Q: What surface does the binder cover? The target is a TOG domain-containing protein from Ascaridoidea: SCTRQCWKQHEKIVHEFQYISVIFERFKEKKPTLRDPLIECIDAVAATVNLDTLLDDFTASMDKPNPNIKLQACNFVYRVMKNYSQNCAPKKVIKGVAPLLIKFTSDSDAEVRDAACSALGSMMRLTGEKVMNTFIGNLQEDKVKMKKV
The starting design is a 63-residue minibinder: MTEFDRMARAIKALDRSINILAEEFGESDDEEDREFIRRLERQWDRLVRAFERLERRRRRRRR

Structure prediction before any mutation:
């Protein structure tokens, strides 16, 4: 099946790349010529690895106070989730990042708030409303953020 | 797309992004910048070695 093939191939590659947080830390740099190559780098890494094994390192990166790191982490989740179908959803990653994304919907930075809502919406497309509602609990009833789904 | 094809594309994308980042940091005196690029280069090399192992397995299977 799709899930079994993905896991077996990615497991071997995953043991070769362990520190996605090193790349995310660089998003605090404000030089605009760095942004696009850093995004390409993160996306290339994500394409070769089992995301489950990166989860702890990634969530540590998300919990940094820098708004550019938070923003790019939310955007990364959004892009990554677009690549999955519902029957191949990376449920462990979704469960692990959802609490931080919920926290970011109340971030002081408006772009981070919007990106967090968009990322949550992309995950809801994969899990369905019932499962996602258990992760988002007391999220505001403002449905505008969910329309990005 | 096969895992072989996905890995080949990712290796190429990573190579391109590392080269751009290395050029942007090439004038930096900061050791953290230099170590960042070296870490990316090491990870790229590991992916290439994994790709070569996968390629050899494909050939032997086709015999």
């Amino acid at each position: 099946s799709c899930t079994r093939q993905c896991w077996k191939q990615h497991e071997k590659i995953v043991h070769e790349f362990q520190y996605i947080s090193v790349i995310f830390e660089r998003f605090k740099e404000k030089k605009p010529t760095l942004r696009d190559p850093l995004i390409e780098c993160i996306d290339a890494v994500a394409a070769t690895v089992n995301l489950d094994t990166l989860l702890d390192d990634f969530t540590a990166s998300m919990d940094k106070p820098n708004p550019n790191i938070k923003l790019q982490a939310c955007n990364f989740v959004y892009r990554v989730m677009k690549n999955y179908s519902q029957n191949c959803a990376p449920k462990k990653v979704i469960k692990g990042v959802a609490p931080l994304l919920i926290k970011f919907t109340s971030d002081s930075d408006a772009e981070v708030r919007d990106a967090a809502c968009s990322a949550l919406g992309s995950m809801m497309r994969l899990t369905g409303e019932k499962v996602m509602n258990t992760f988002i609990g007391n999220l505001q009833e403002d449905k505008v953020k969910m329309k990005k789904v | 797309m096969t895992e072989f094809d996905r890995m080949a594309r990712a290796i190429k994308a990573l190579d391109r992004s590392i080269n751009i980042l290395a050029e942007e940091f090439g004038e930096s005196d900061d050791e953290e910048d230099r170590e960042f690029i070296r870490r990316l280069e090491r990870q790229w090399d590991r992916l290439v070695r994994a790709f070569e192992r996968l390629e050899r397995r494909r050939r032997r299977r086709r015999r």

A: Two binder helices cover a mostly helical patch, where target residues I23, L34, P37, L38 and C41 form a nonpolar stretch bordered by charged R26, E29 and E40. All structures and outcomes here are computed predictions, not laboratory measurements.

Q: Each mutant is compared with the parent sequence, the best design so far. What about F25H with R46L? Binder F25 rests on target L34, and R46 hydrogen-bonds to the backbone of target E16.

A: The pair is predicted to impair binding severely. No reliable placement of the binder emerges, so neither substitution can be singled out.

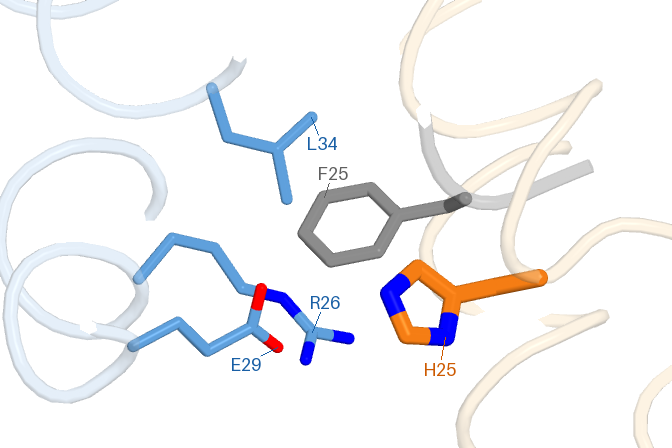
F25H near target R26, E29 and L34, with the old side chain gray, the new one orange and target residues blue. Each close-up shows one of several predicted models, with close polar atoms joined by dashes; the description keeps to bonds found in a majority of the models.

Q: And R39Q with A50R? In the second helix, R39 lies against target V22, while A50 has no consistent partner.

A: This mutant comes out ahead in the prediction and becomes the parent. Q39 only grazes V22, but R50 reaches target I13 and hydrogen-bonds to the backbone of target T48. That added reach may help, though the substitutions arrive together.

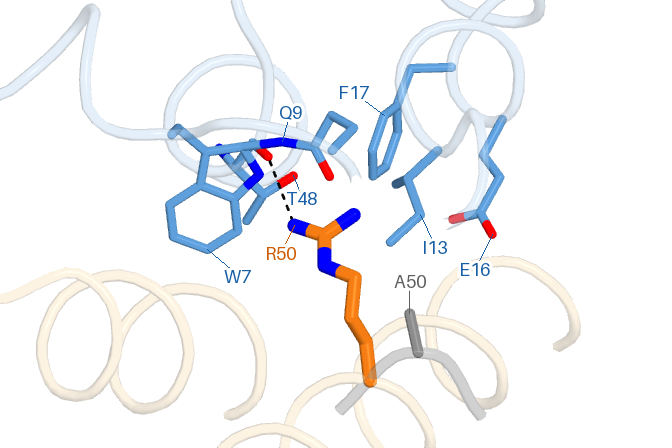
A50R with target I13, E16 and T48.

Q: What does R50G do, given those contacts with target I13 and T48?

A: It is inferior by the score. Glycine loses the hydrogen bond and scarcely meets I13. This suggests arginine contributes, although glycine may also loosen the helix.

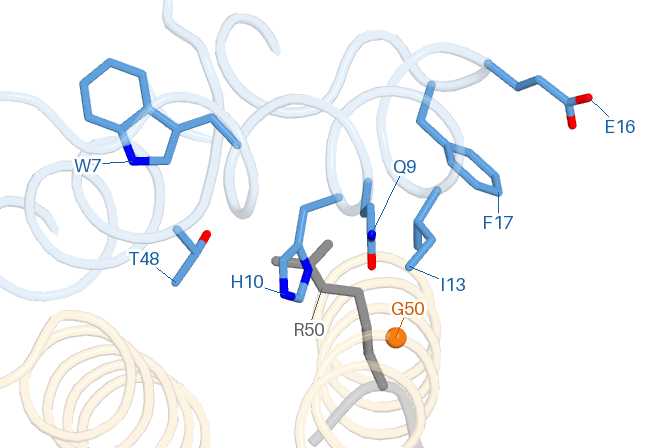
R50G with target I13 and T48.

Q: In the first helix, E24 hydrogen-bonds to target T33 and touches L34. How does E24L fare?

A: It is predicted to diminish binding sharply. Leucine contacts both residues but cannot form the hydrogen bond, so this edge of the site may prefer a polar group.

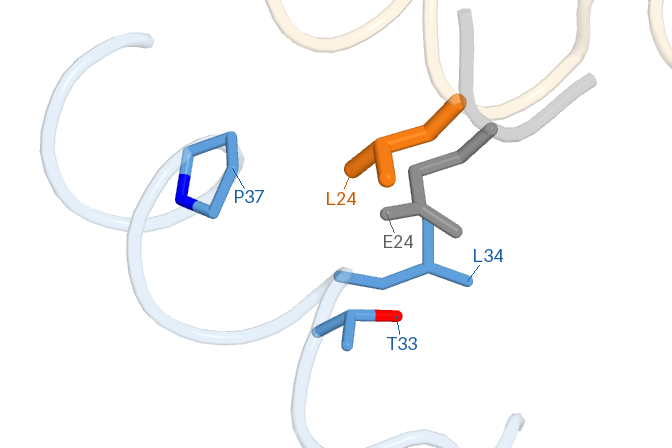
E24L with target T33, L34 and P37.

Q: Consider E3A with S17E. E3 has no lasting contact, and S17 sits against target P37, E40 and C41.

A: The mutant falls far behind in the prediction. E17 keeps those neighbors but brings its negative charge near target E40, whose salt bridge with binder R16 disappears. Repulsion is plausible, though E3A is not tested separately.

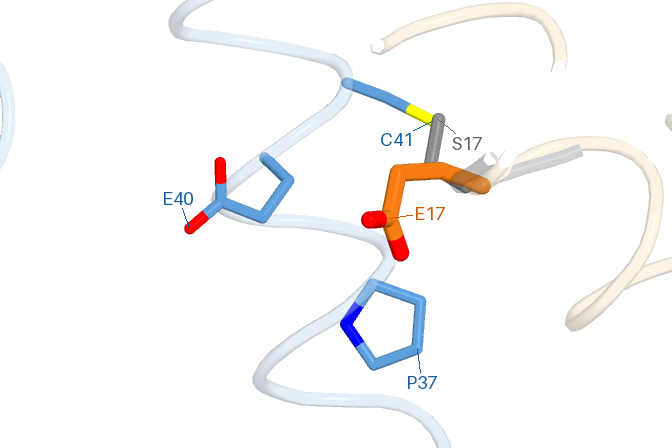
S17E with target P37, E40 and C41.

Q: What of A10F with E24T? A10 touches target A44, and E24 meets target T33 and L34.

A: These are predicted to impair binding. The binder shifts, placing F10 on target V14, V45 and V49, and T24 on L34 and P37 without the T33 hydrogen bond. The bulky ring may force the move, but either substitution could be costly.

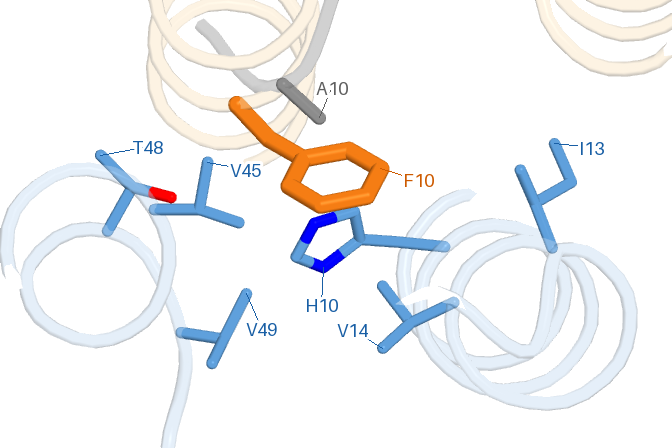
A10F with target V14, V45 and V49, the old binder overlaid on the new pose.

Q: Take E3S, A13Q, R16M and R50F together. E3 lacks a steady partner, A13 touches target E40, R16 forms a salt bridge with it, and R50 engages target I13 and T48.

A: The result is far inferior by the score, with no dependable bound arrangement. Removing both arginines' polar interactions might matter, but the four effects cannot be separated.

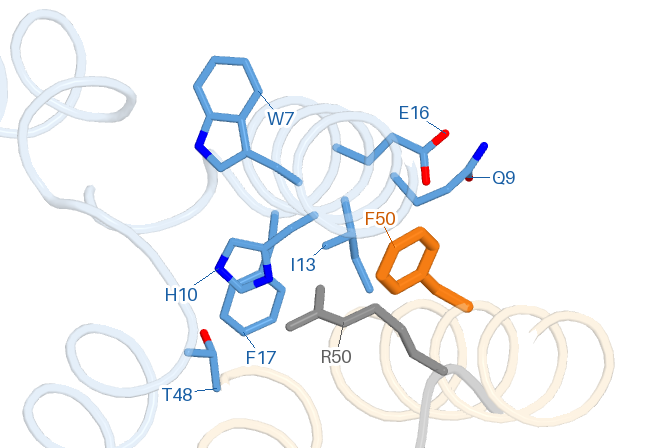
R50F with target I13, F17 and T48.

Q: L21 lies on target P37 and L38. What happens with L21W?

A: It is predicted to boost binding greatly and joins the parent sequence. The binder resettles, with W21 against target R26, E29, L34 and L38 and hydrogen-bonded to the L34 backbone. Tryptophan probably suits this spot by pairing a broad ring with a hydrogen-bond donor. E24 loses its bond to target T33, so that bond is apparently dispensable in this pose.

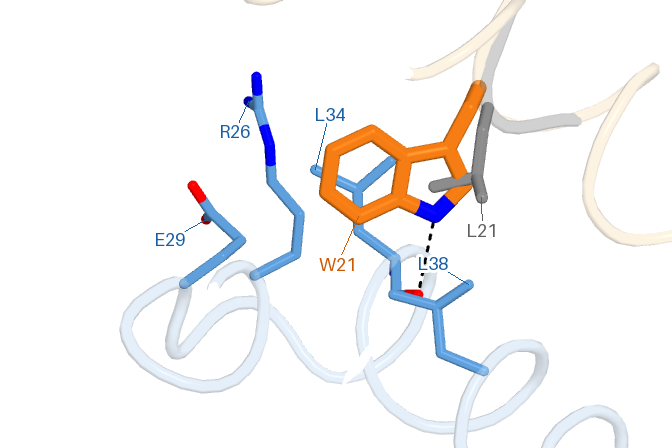
L21W with target R26, E29, L34 and L38, the old binder overlaid on the new pose.

Q: How about N19L with Q39I? N19 makes no regular contact, and Q39 touches target V22.

A: They come out about level, so the parent stays. L19 remains unengaged, while I39 adds contact with target Y19 to no evident benefit.

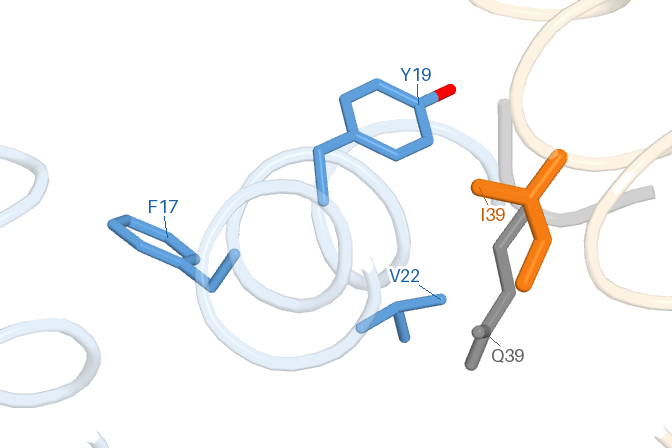
Q39I with target F17, Y19 and V22.

Q: And Q43S with D45R? Q43 rests on target Y19, and D45 has no stable partner.

A: Predicted binding hardly changes, and neither is kept. Serine still meets Y19 and R45 finds no partner, which may explain the indifference.

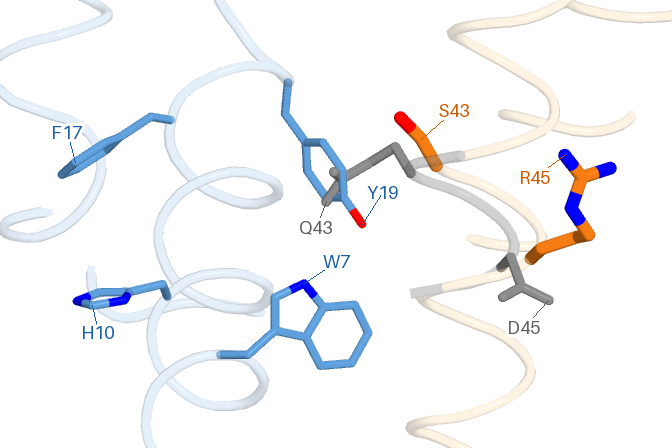
Q43S and D45R with target F17 and Y19.

Q: What about L14Y, R16A, S17A and R49H? L14 touches target C41 and V45, R16 now just brushes target E40, S17 hydrogen-bonds to the target P37 backbone, and R49 has no steady contact.

A: This mutant is superior by the score, and all four carry forward. Y14 extends to target I23 while retaining C41 and V45, A17 nestles against P37, and A16 and H49 stay unengaged. Fuller coverage of the nonpolar stretch may help, but no substitution is isolated.

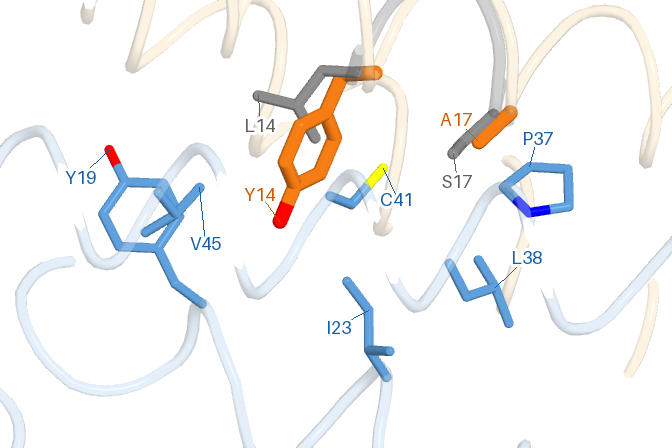
L14Y and S17A with target I23, P37, C41 and V45.

Q: F25 still leans on target L34. What does F25Y do?

A: It ties with the parent in the prediction and is not adopted. Tyrosine keeps L34 and hydrogen-bonds to target E29, a bond that may gain little in competition with water.

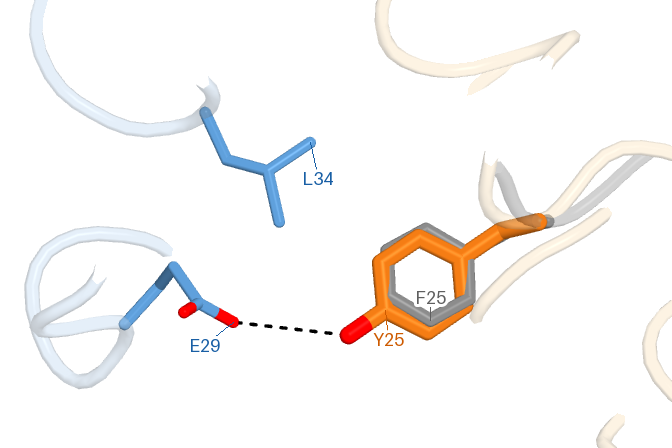
F25Y with target E29 and L34.

Q: R42 has no persistent target contact. How does R42E compare?

A: It is comparable by the score, leaving the parent unchanged. The pose moves, and E42 hydrogen-bonds to target Y19 while binder L47 loses contact with that ring, perhaps an even trade.

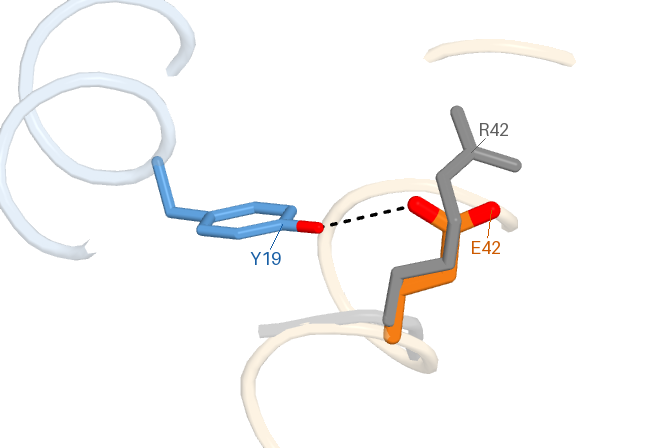
R42E with target Y19.

Q: R46 lies against target H15 and Y19. What about R46H?

A: Predicted binding stays much the same, so arginine remains. Histidine hydrogen-bonds to Y19, possibly offsetting the lost packing.

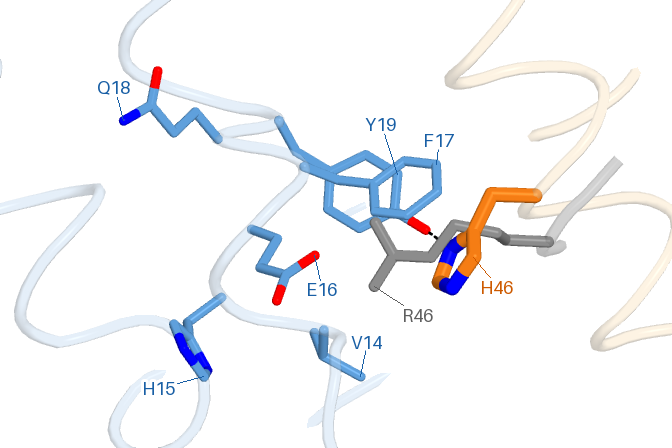
R46H with target H15 and Y19.

Q: And I20A with E32G? I20 touches target P37, and the backbone of E32 hydrogen-bonds to target R26.

A: The prediction is essentially unchanged, and the parent stands. A20 only skims target T33, L34 and P37, while G32 preserves the backbone bond. Neither original side chain seems essential.

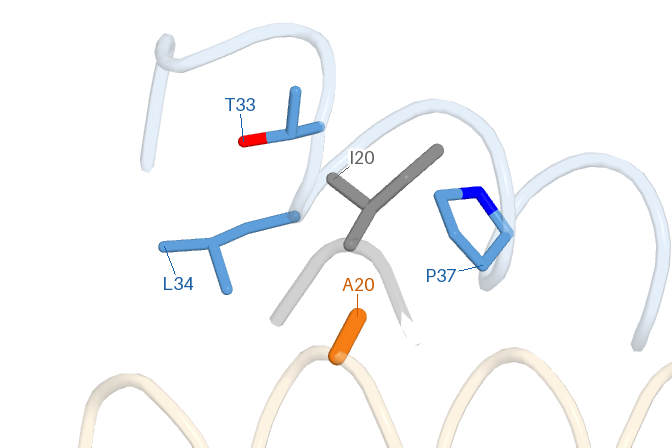
I20A with target T33, L34 and P37.

Q: What of A17T, I20A, E32P and L47F? A17 and I20 touch target P37, E32 bonds through its backbone to target R26, and L47 meets target Y19.

A: The combination is predicted to diminish binding. T17 hydrogen-bonds to the P37 backbone and touches target C41, A20 makes only glancing contact, and P32 keeps the R26 bond. F47 lies on target V45 and T48, and binder R50 loses its bond to the T48 backbone. That loss may contribute, but the responsible substitution is unclear.

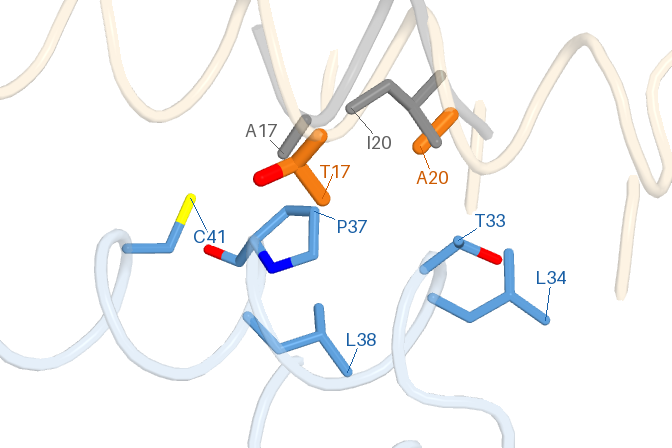
A17T and I20A with target L34, P37 and C41.

Q: Which design is best overall?

A: The parent carrying L14Y, R16A, S17A, L21W, R39Q, R49H and A50R, which is far superior to the start by the score and has a confidently predicted interface: MTEFDRMARAIKAYDAAINIWAEEFGESDDEEDREFIRQLERQWDRLVHRFERLERRRRRRRR

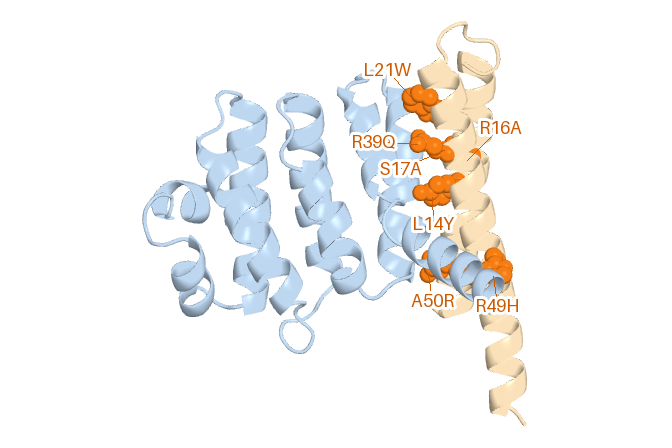
The final complex, with the target pale blue, the binder pale orange and side chains differing from the start as orange spheres.

Q: What does this target want from a binder?

A: The predictions most clearly favor tryptophan at binder position 21, spanning target R26, E29, L34 and L38, and support arginine at 50, hydrogen-bonding to target T48. Tyrosine at 14 and alanine at 17 appear to suit the nonpolar stretch, though their evidence is shared. Binder F36 and L40 cover target V22, I23 and L38, and salt bridges join binder R9 to target E40 and binder D33 to target R26, all untested by substitution.

The predictions disfavor leucine at 24 and glycine at 50. Less certainly, they argue against bulk at 10 and negative charge at 17, near target E40. Added contacts with target Y19 or an extra hydrogen bond to target E29 bring no predicted gain in the mutants tried.